The target was a Crinkler effector N-terminal domain-containing protein from the fungus Rhizophagus irregularis, possibly just one domain of it. Its site combined a strand region with neighboring loops and helices, mixing hydrophobic and acidic side chains.

Target sequence: MSEVTISGMTINLWLLFHEIVIFRVTIGTDNRISELKKVIKKAREPEFDNFTPDRLKLLKLKNPVDDEHISDVQNLNLQGNEDENDDVSLMKDMRKIVTYWPENQAPSEDLIHIIVEAPDLSGESKI

Starting design, an 80-residue minibinder: SLPTKEAIKEELRRRLRAEGLLNPGAPANNIRVLEKAIDYYASYIREQLQRKGIDEYERAVAQIVDILKPAMRRRERAAQ

Helix 2 of the binder ran from the target's E19 across F17 and H18 toward P46, E47 and N50, while helix 3 lay along the target's I20, V21 and I22. All structures and binding outcomes here were predicted by computer, and none was measured.

## Trial 1: Y44→K

Y44→K, in helix 2, was computed to be unfavorable relative to the starting design. The tyrosine had rested against the target's P46 and E47, whereas the lysine variant could not be placed reliably. Aromatic rings stack well on proline, and a charge complementary to the glutamate was apparently no substitute.

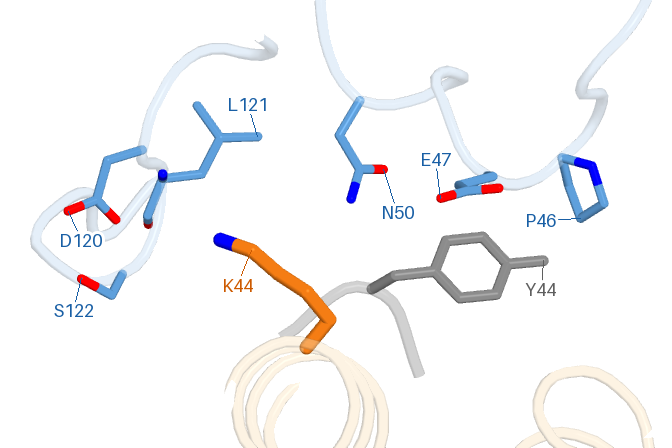
Y44→K near the target's P46 and E47, with the old side chain gray, the new one orange and target residues blue. Each close-up shows one of several predicted models, with close polar atoms joined by dashes; some don't hold up in repeat predictions, and the text doesn't count them.

## Trial 2: A78→L

A78→L, near the end of helix 3, was predicted to be neutral. Alanine and leucine both touched only the target's E68, so the larger side chain seems to have found no hydrophobic partner. The starting design remained the running best.

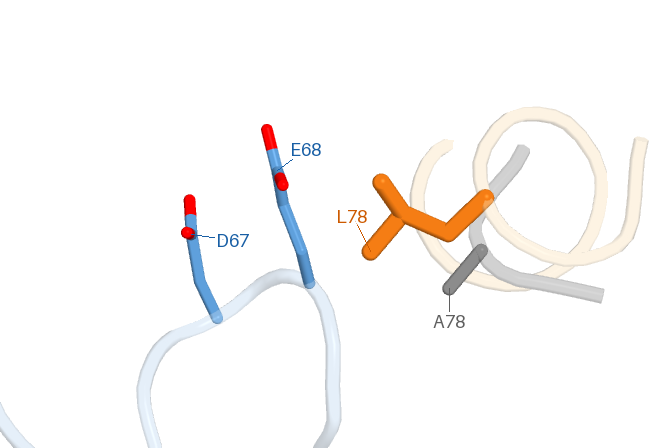
A78→L beside the target's D67 and E68.

## Trial 3: Y40→W

Y40→W, in helix 2, brought a large predicted gain and became the running best. The tyrosine had sat among the target's F17, H18, F48, A118 and L121, hydrogen bonding to the backbone of the target's E47. Tryptophan kept that packing, reached F51 as well, and bonded to the backbone of P119 instead.

The larger indole probably filled this mostly hydrophobic pocket more completely while still offering a hydrogen bond donor. Elsewhere, binder Y41 settled against target F17, and binder I67 against target E47.

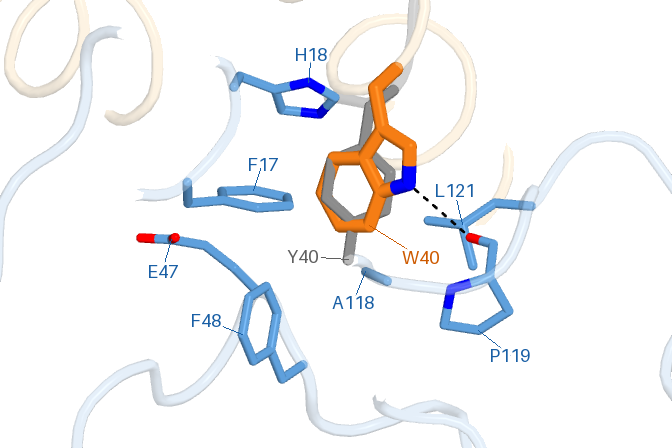
Y40→W among the target's F17, H18, F48, P119 and L121.

## Trial 4: A78→E

With A78→E in helix 3, predicted affinity was essentially unchanged, and alanine was retained. Glutamate extended the contact from the target's E68 to H69, I70 and S71, hydrogen bonding to the I70 and S71 backbones and the S71 side chain. The cost of desolvating a carboxylate near E68 may have cancelled their benefit.

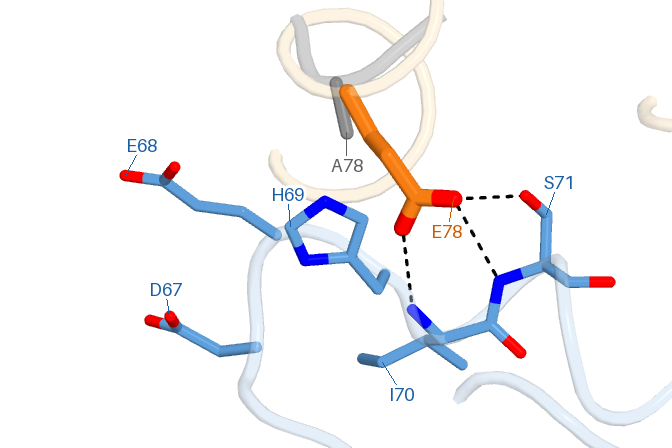
A78→E alongside the target's E68, H69, I70 and S71.

## Trial 5: R75→H

R75→H, in helix 3, made no appreciable difference to predicted binding and was not kept. Arginine had bonded to the backbone of the target's E19 and touched S71. Histidine leaned on the target's I20 instead, perhaps an even exchange.

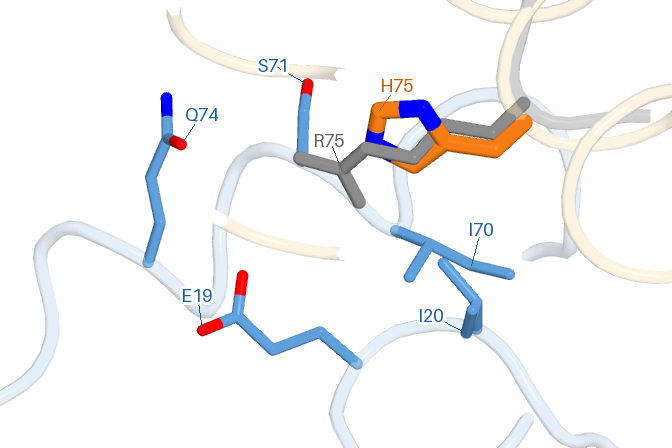
R75→H with the target's E19, I20 and S71.

## Trial 6: W40→H

W40→H was predicted to diminish binding sharply. Histidine kept the target's F17 and H18 and hydrogen bonded to its H18 and E47, but gave up F48, F51, A118, P119 and L121. The binder's A37, Y41 and S43 also lost contacts along helix 2. New polar bonds apparently could not make up for an underfilled pocket.

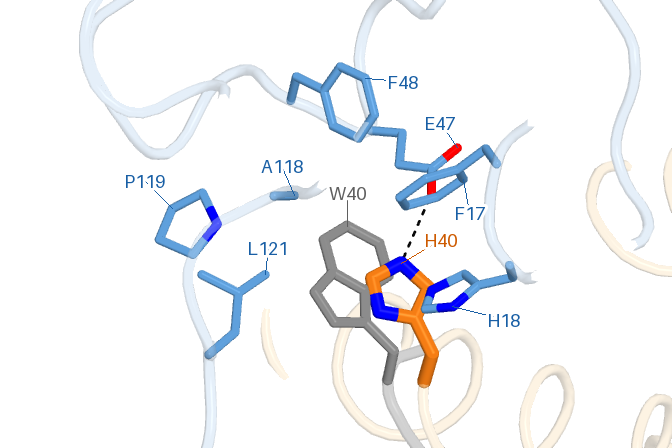
W40→H amid the target's F17, H18, E47 and F48.

## Trial 7: L68→G

A large predicted loss followed L68→G in helix 3. The leucine had only grazed the target's I20 and V21, yet with glycine no dependable bound arrangement emerged. Such light contacts do not explain the loss. Leucine may have supported the binder's own fold, which glycine would loosen by removing bulk and destabilizing the helix.

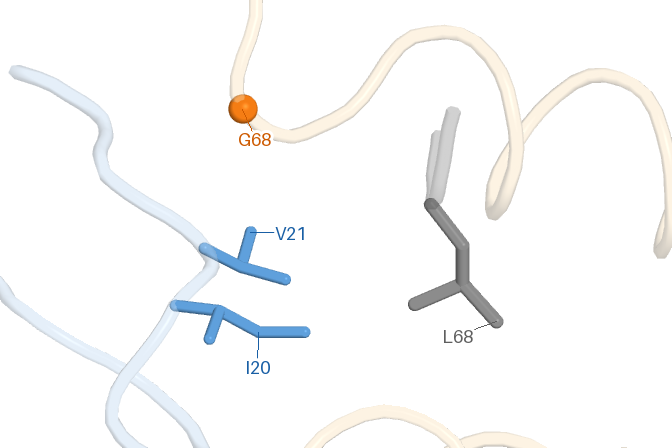
L68→G, with the variant superimposed on the earlier design's pose, near the target's I20 and V21.

## Trial 8: L68→Y

Predicted affinity was lower with L68→Y, so leucine stayed. Tyrosine made fuller contact with the target's I20 than leucine had, but the target's E47 lost a hydrogen bond from binder Y41 and packing from binder I67. The bulky ring may have shifted the helices, which would also fit a structural role for leucine.

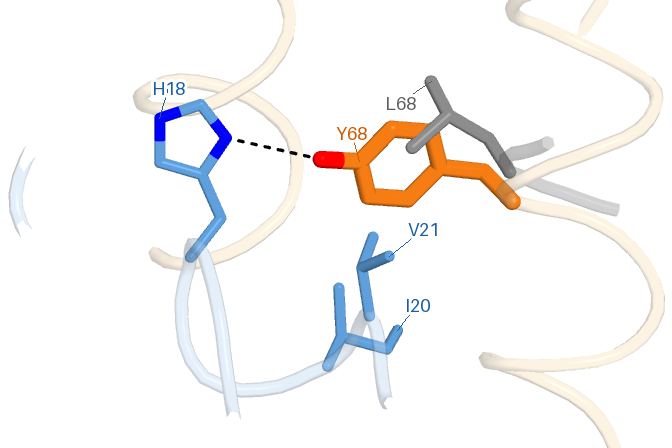
L68→Y next to the target's H18, I20 and V21.

## Trial 9: Y44→F

Y44→F, in helix 2, was computed to be neutral, and the running best kept its tyrosine. Phenylalanine preserved the contacts with the target's P46 and E47. Taken with the lysine result, this suggested that the ring mattered and the hydroxyl was dispensable.

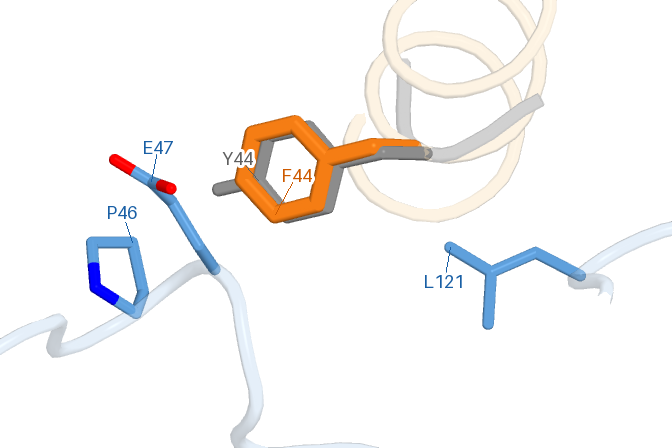
Y44→F by the target's P46, E47 and L121.

## Trial 10: E47→Q

E47→Q, in the binder's helix 2, was predicted to be beneficial and joined W40 in the running best. Glutamate had simply lain against the target's N50, whereas glutamine hydrogen bonded to it and touched the target's L121. An amide can both donate and accept hydrogen bonds, and shedding a negative charge may also have suited this acidic surface.

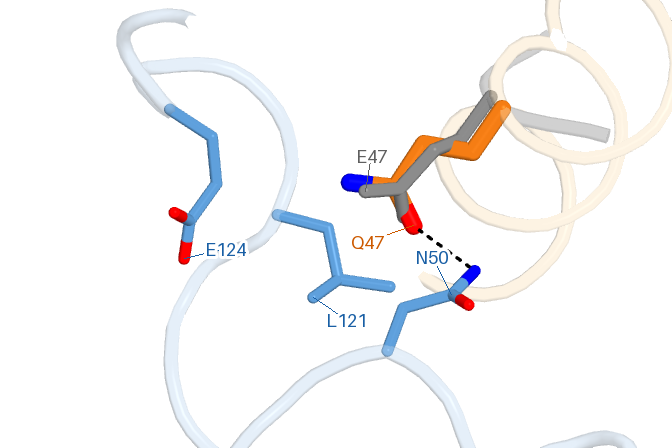
The binder's E47→Q near the target's N50, L121 and E124.

## Trial 11: R75→D

R75→D, in helix 3, was predicted to be deleterious. Aspartate lost arginine's bond to the target's E19 backbone and only brushed I20. Binder R74 gained a bond to the target's I20 backbone, but binder R32 lost its bond to target Q74, and binder A78 left target E68. Since histidine had been tolerated without the E19 bond, the likelier problem was a short, negative side chain in an acidic neighborhood.

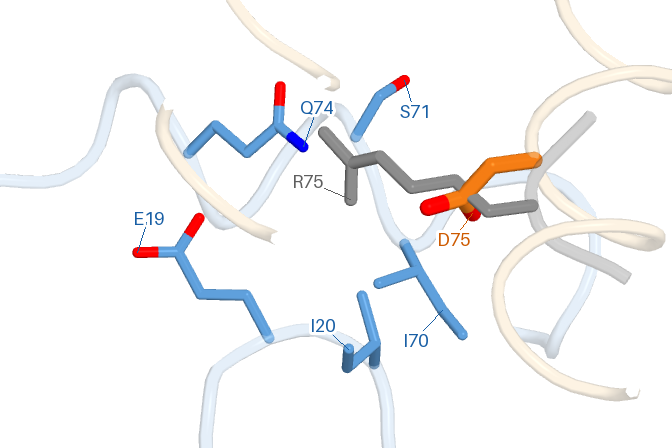
R75→D with the target's E19, I20 and Q74.

## Trial 12: Q63→H

Q63→H, in helix 3, was predicted to boost binding and was carried forward with the binder's W40 and Q47. Glutamine had touched the target's P46, while histidine lay against the target's E47 and hydrogen bonded to it. Binder W40 also gained contact with that glutamate. The rigid imidazole plausibly held a donor where the target could use it.

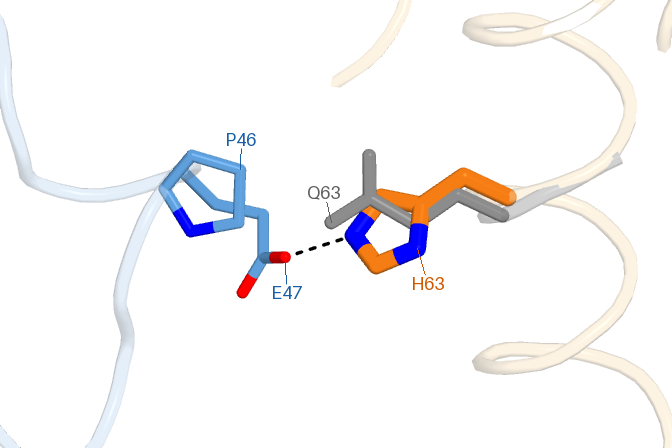
Q63→H beside the target's P46 and E47.

## Trial 13: W40→M

W40→M was computed to be strongly unfavorable. Of tryptophan's target partners, methionine retained only F17 and H18, and along helix 2 the binder's A37 and Y44 lost their packing. Binder K5 gained a hydrogen bond to target S122, and binder K36 a salt bridge to target E19, without compensating. A flexible hydrophobic chain seemed unable to stand in for the broad ring.

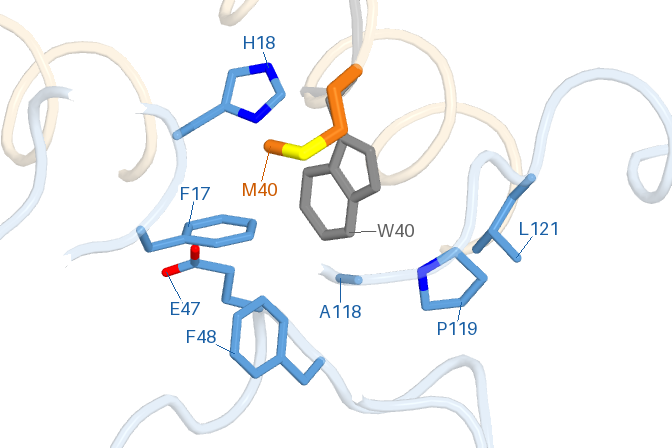
W40→M among the target's F17, H18, F48 and L121.

## Trial 14: W40→Y

The reversion W40→Y left predicted affinity far lower. Tyrosine held the target's F17, H18, A118 and L121, but lost its E47, F48 and F51 and the P119 backbone bond. Binder H63 also stopped packing against target E47, although binder Y41 and R51 gained hydrogen bonds. The indole's advantage thus appeared to persist alongside the later edits.

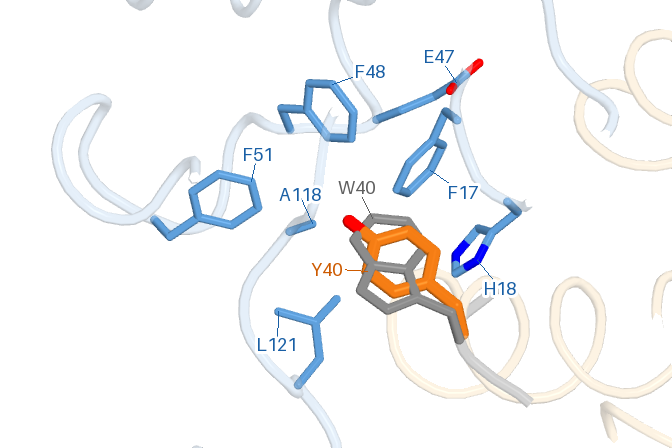
W40→Y with the target's F17, H18, F48, F51 and L121.

## Trial 15: M72→I

M72→I, in helix 3, gave neither a predicted gain nor a loss, and methionine stayed. Isoleucine nearly withdrew from methionine's contact with the target's I20, while binder A71 reached target V21 and binder R51 bonded to target N50. These changes may have offset one another.

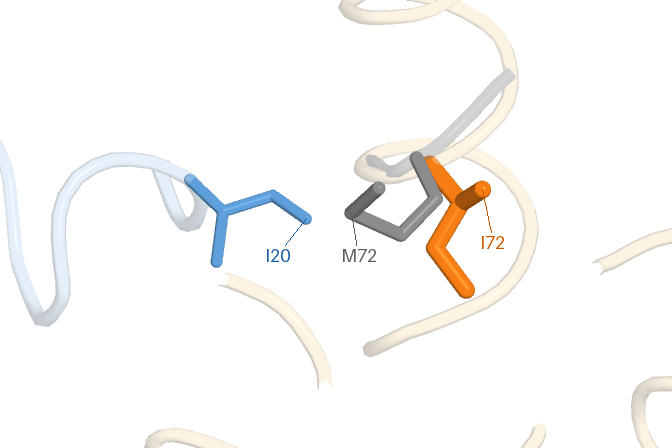
M72→I next to the target's I20.

## Trial 16: W40→I

W40→I produced a large predicted loss, leaving the running best unchanged. Of the pocket that tryptophan had occupied, isoleucine touched only the target's H18. Binder Y44 exchanged target P46 and E47 for F48, binder Q47 lost its bond to target N50, and binder D39 approached the like-charged target D120. A short, β-branched residue probably could not seat helix 2 in the same way.

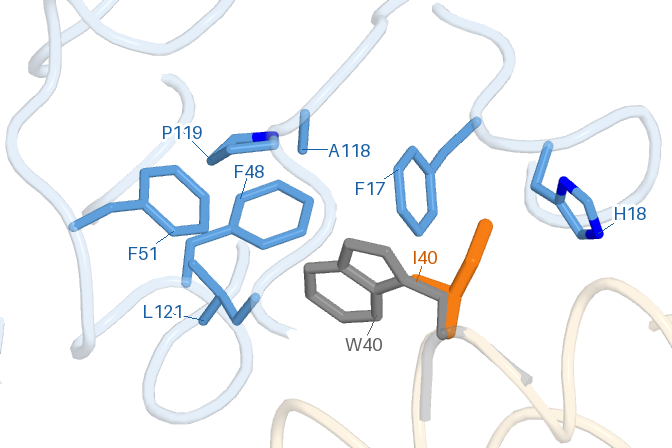
W40→I amid the target's F17, H18, F48 and F51.

## The final design

The overall best combined Y40→W, E47→Q and Q63→H, with a confidently modelled interface and much higher predicted affinity than the start.

Final sequence: SLPTKEAIKEELRRRLRAEGLLNPGAPANNIRVLEKAIDWYASYIRQQLQRKGIDEYERAVAHIVDILKPAMRRRERAAQ

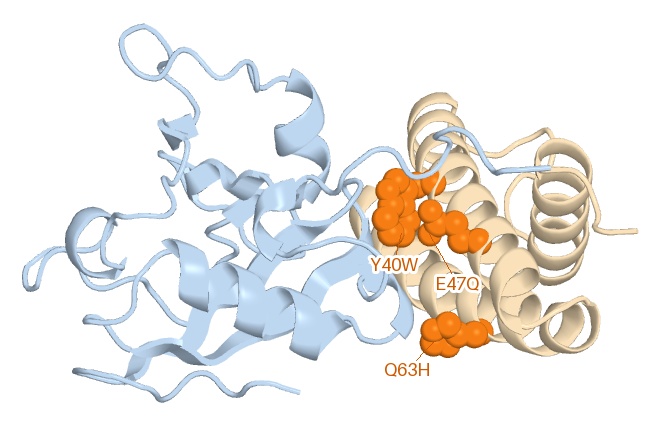
The whole final complex, with the target pale blue, the binder pale orange and the side chains changed by Y40→W, E47→Q and Q63→H as orange spheres.

## What the target wants from a binder

Above all, the predictions favored tryptophan at binder position 40, spanning the pocket formed by the target's F17, H18, F48, F51, A118 and L121 and bonding to the P119 backbone. Around it, they favored an aromatic ring at binder position 44 against target P46, glutamine at binder position 47 for target N50, and histidine at binder position 63 for target E47. Leucine was preferred at binder position 68, probably for structural support.

Toward the end of helix 3, binder positions 72, 75 and 78 tolerated some substitutions, but extra contacts there brought no predicted gain. The predictions argued against anything smaller than tryptophan tried at binder position 40, lysine at 44, glycine or tyrosine at 68, and aspartate at 75.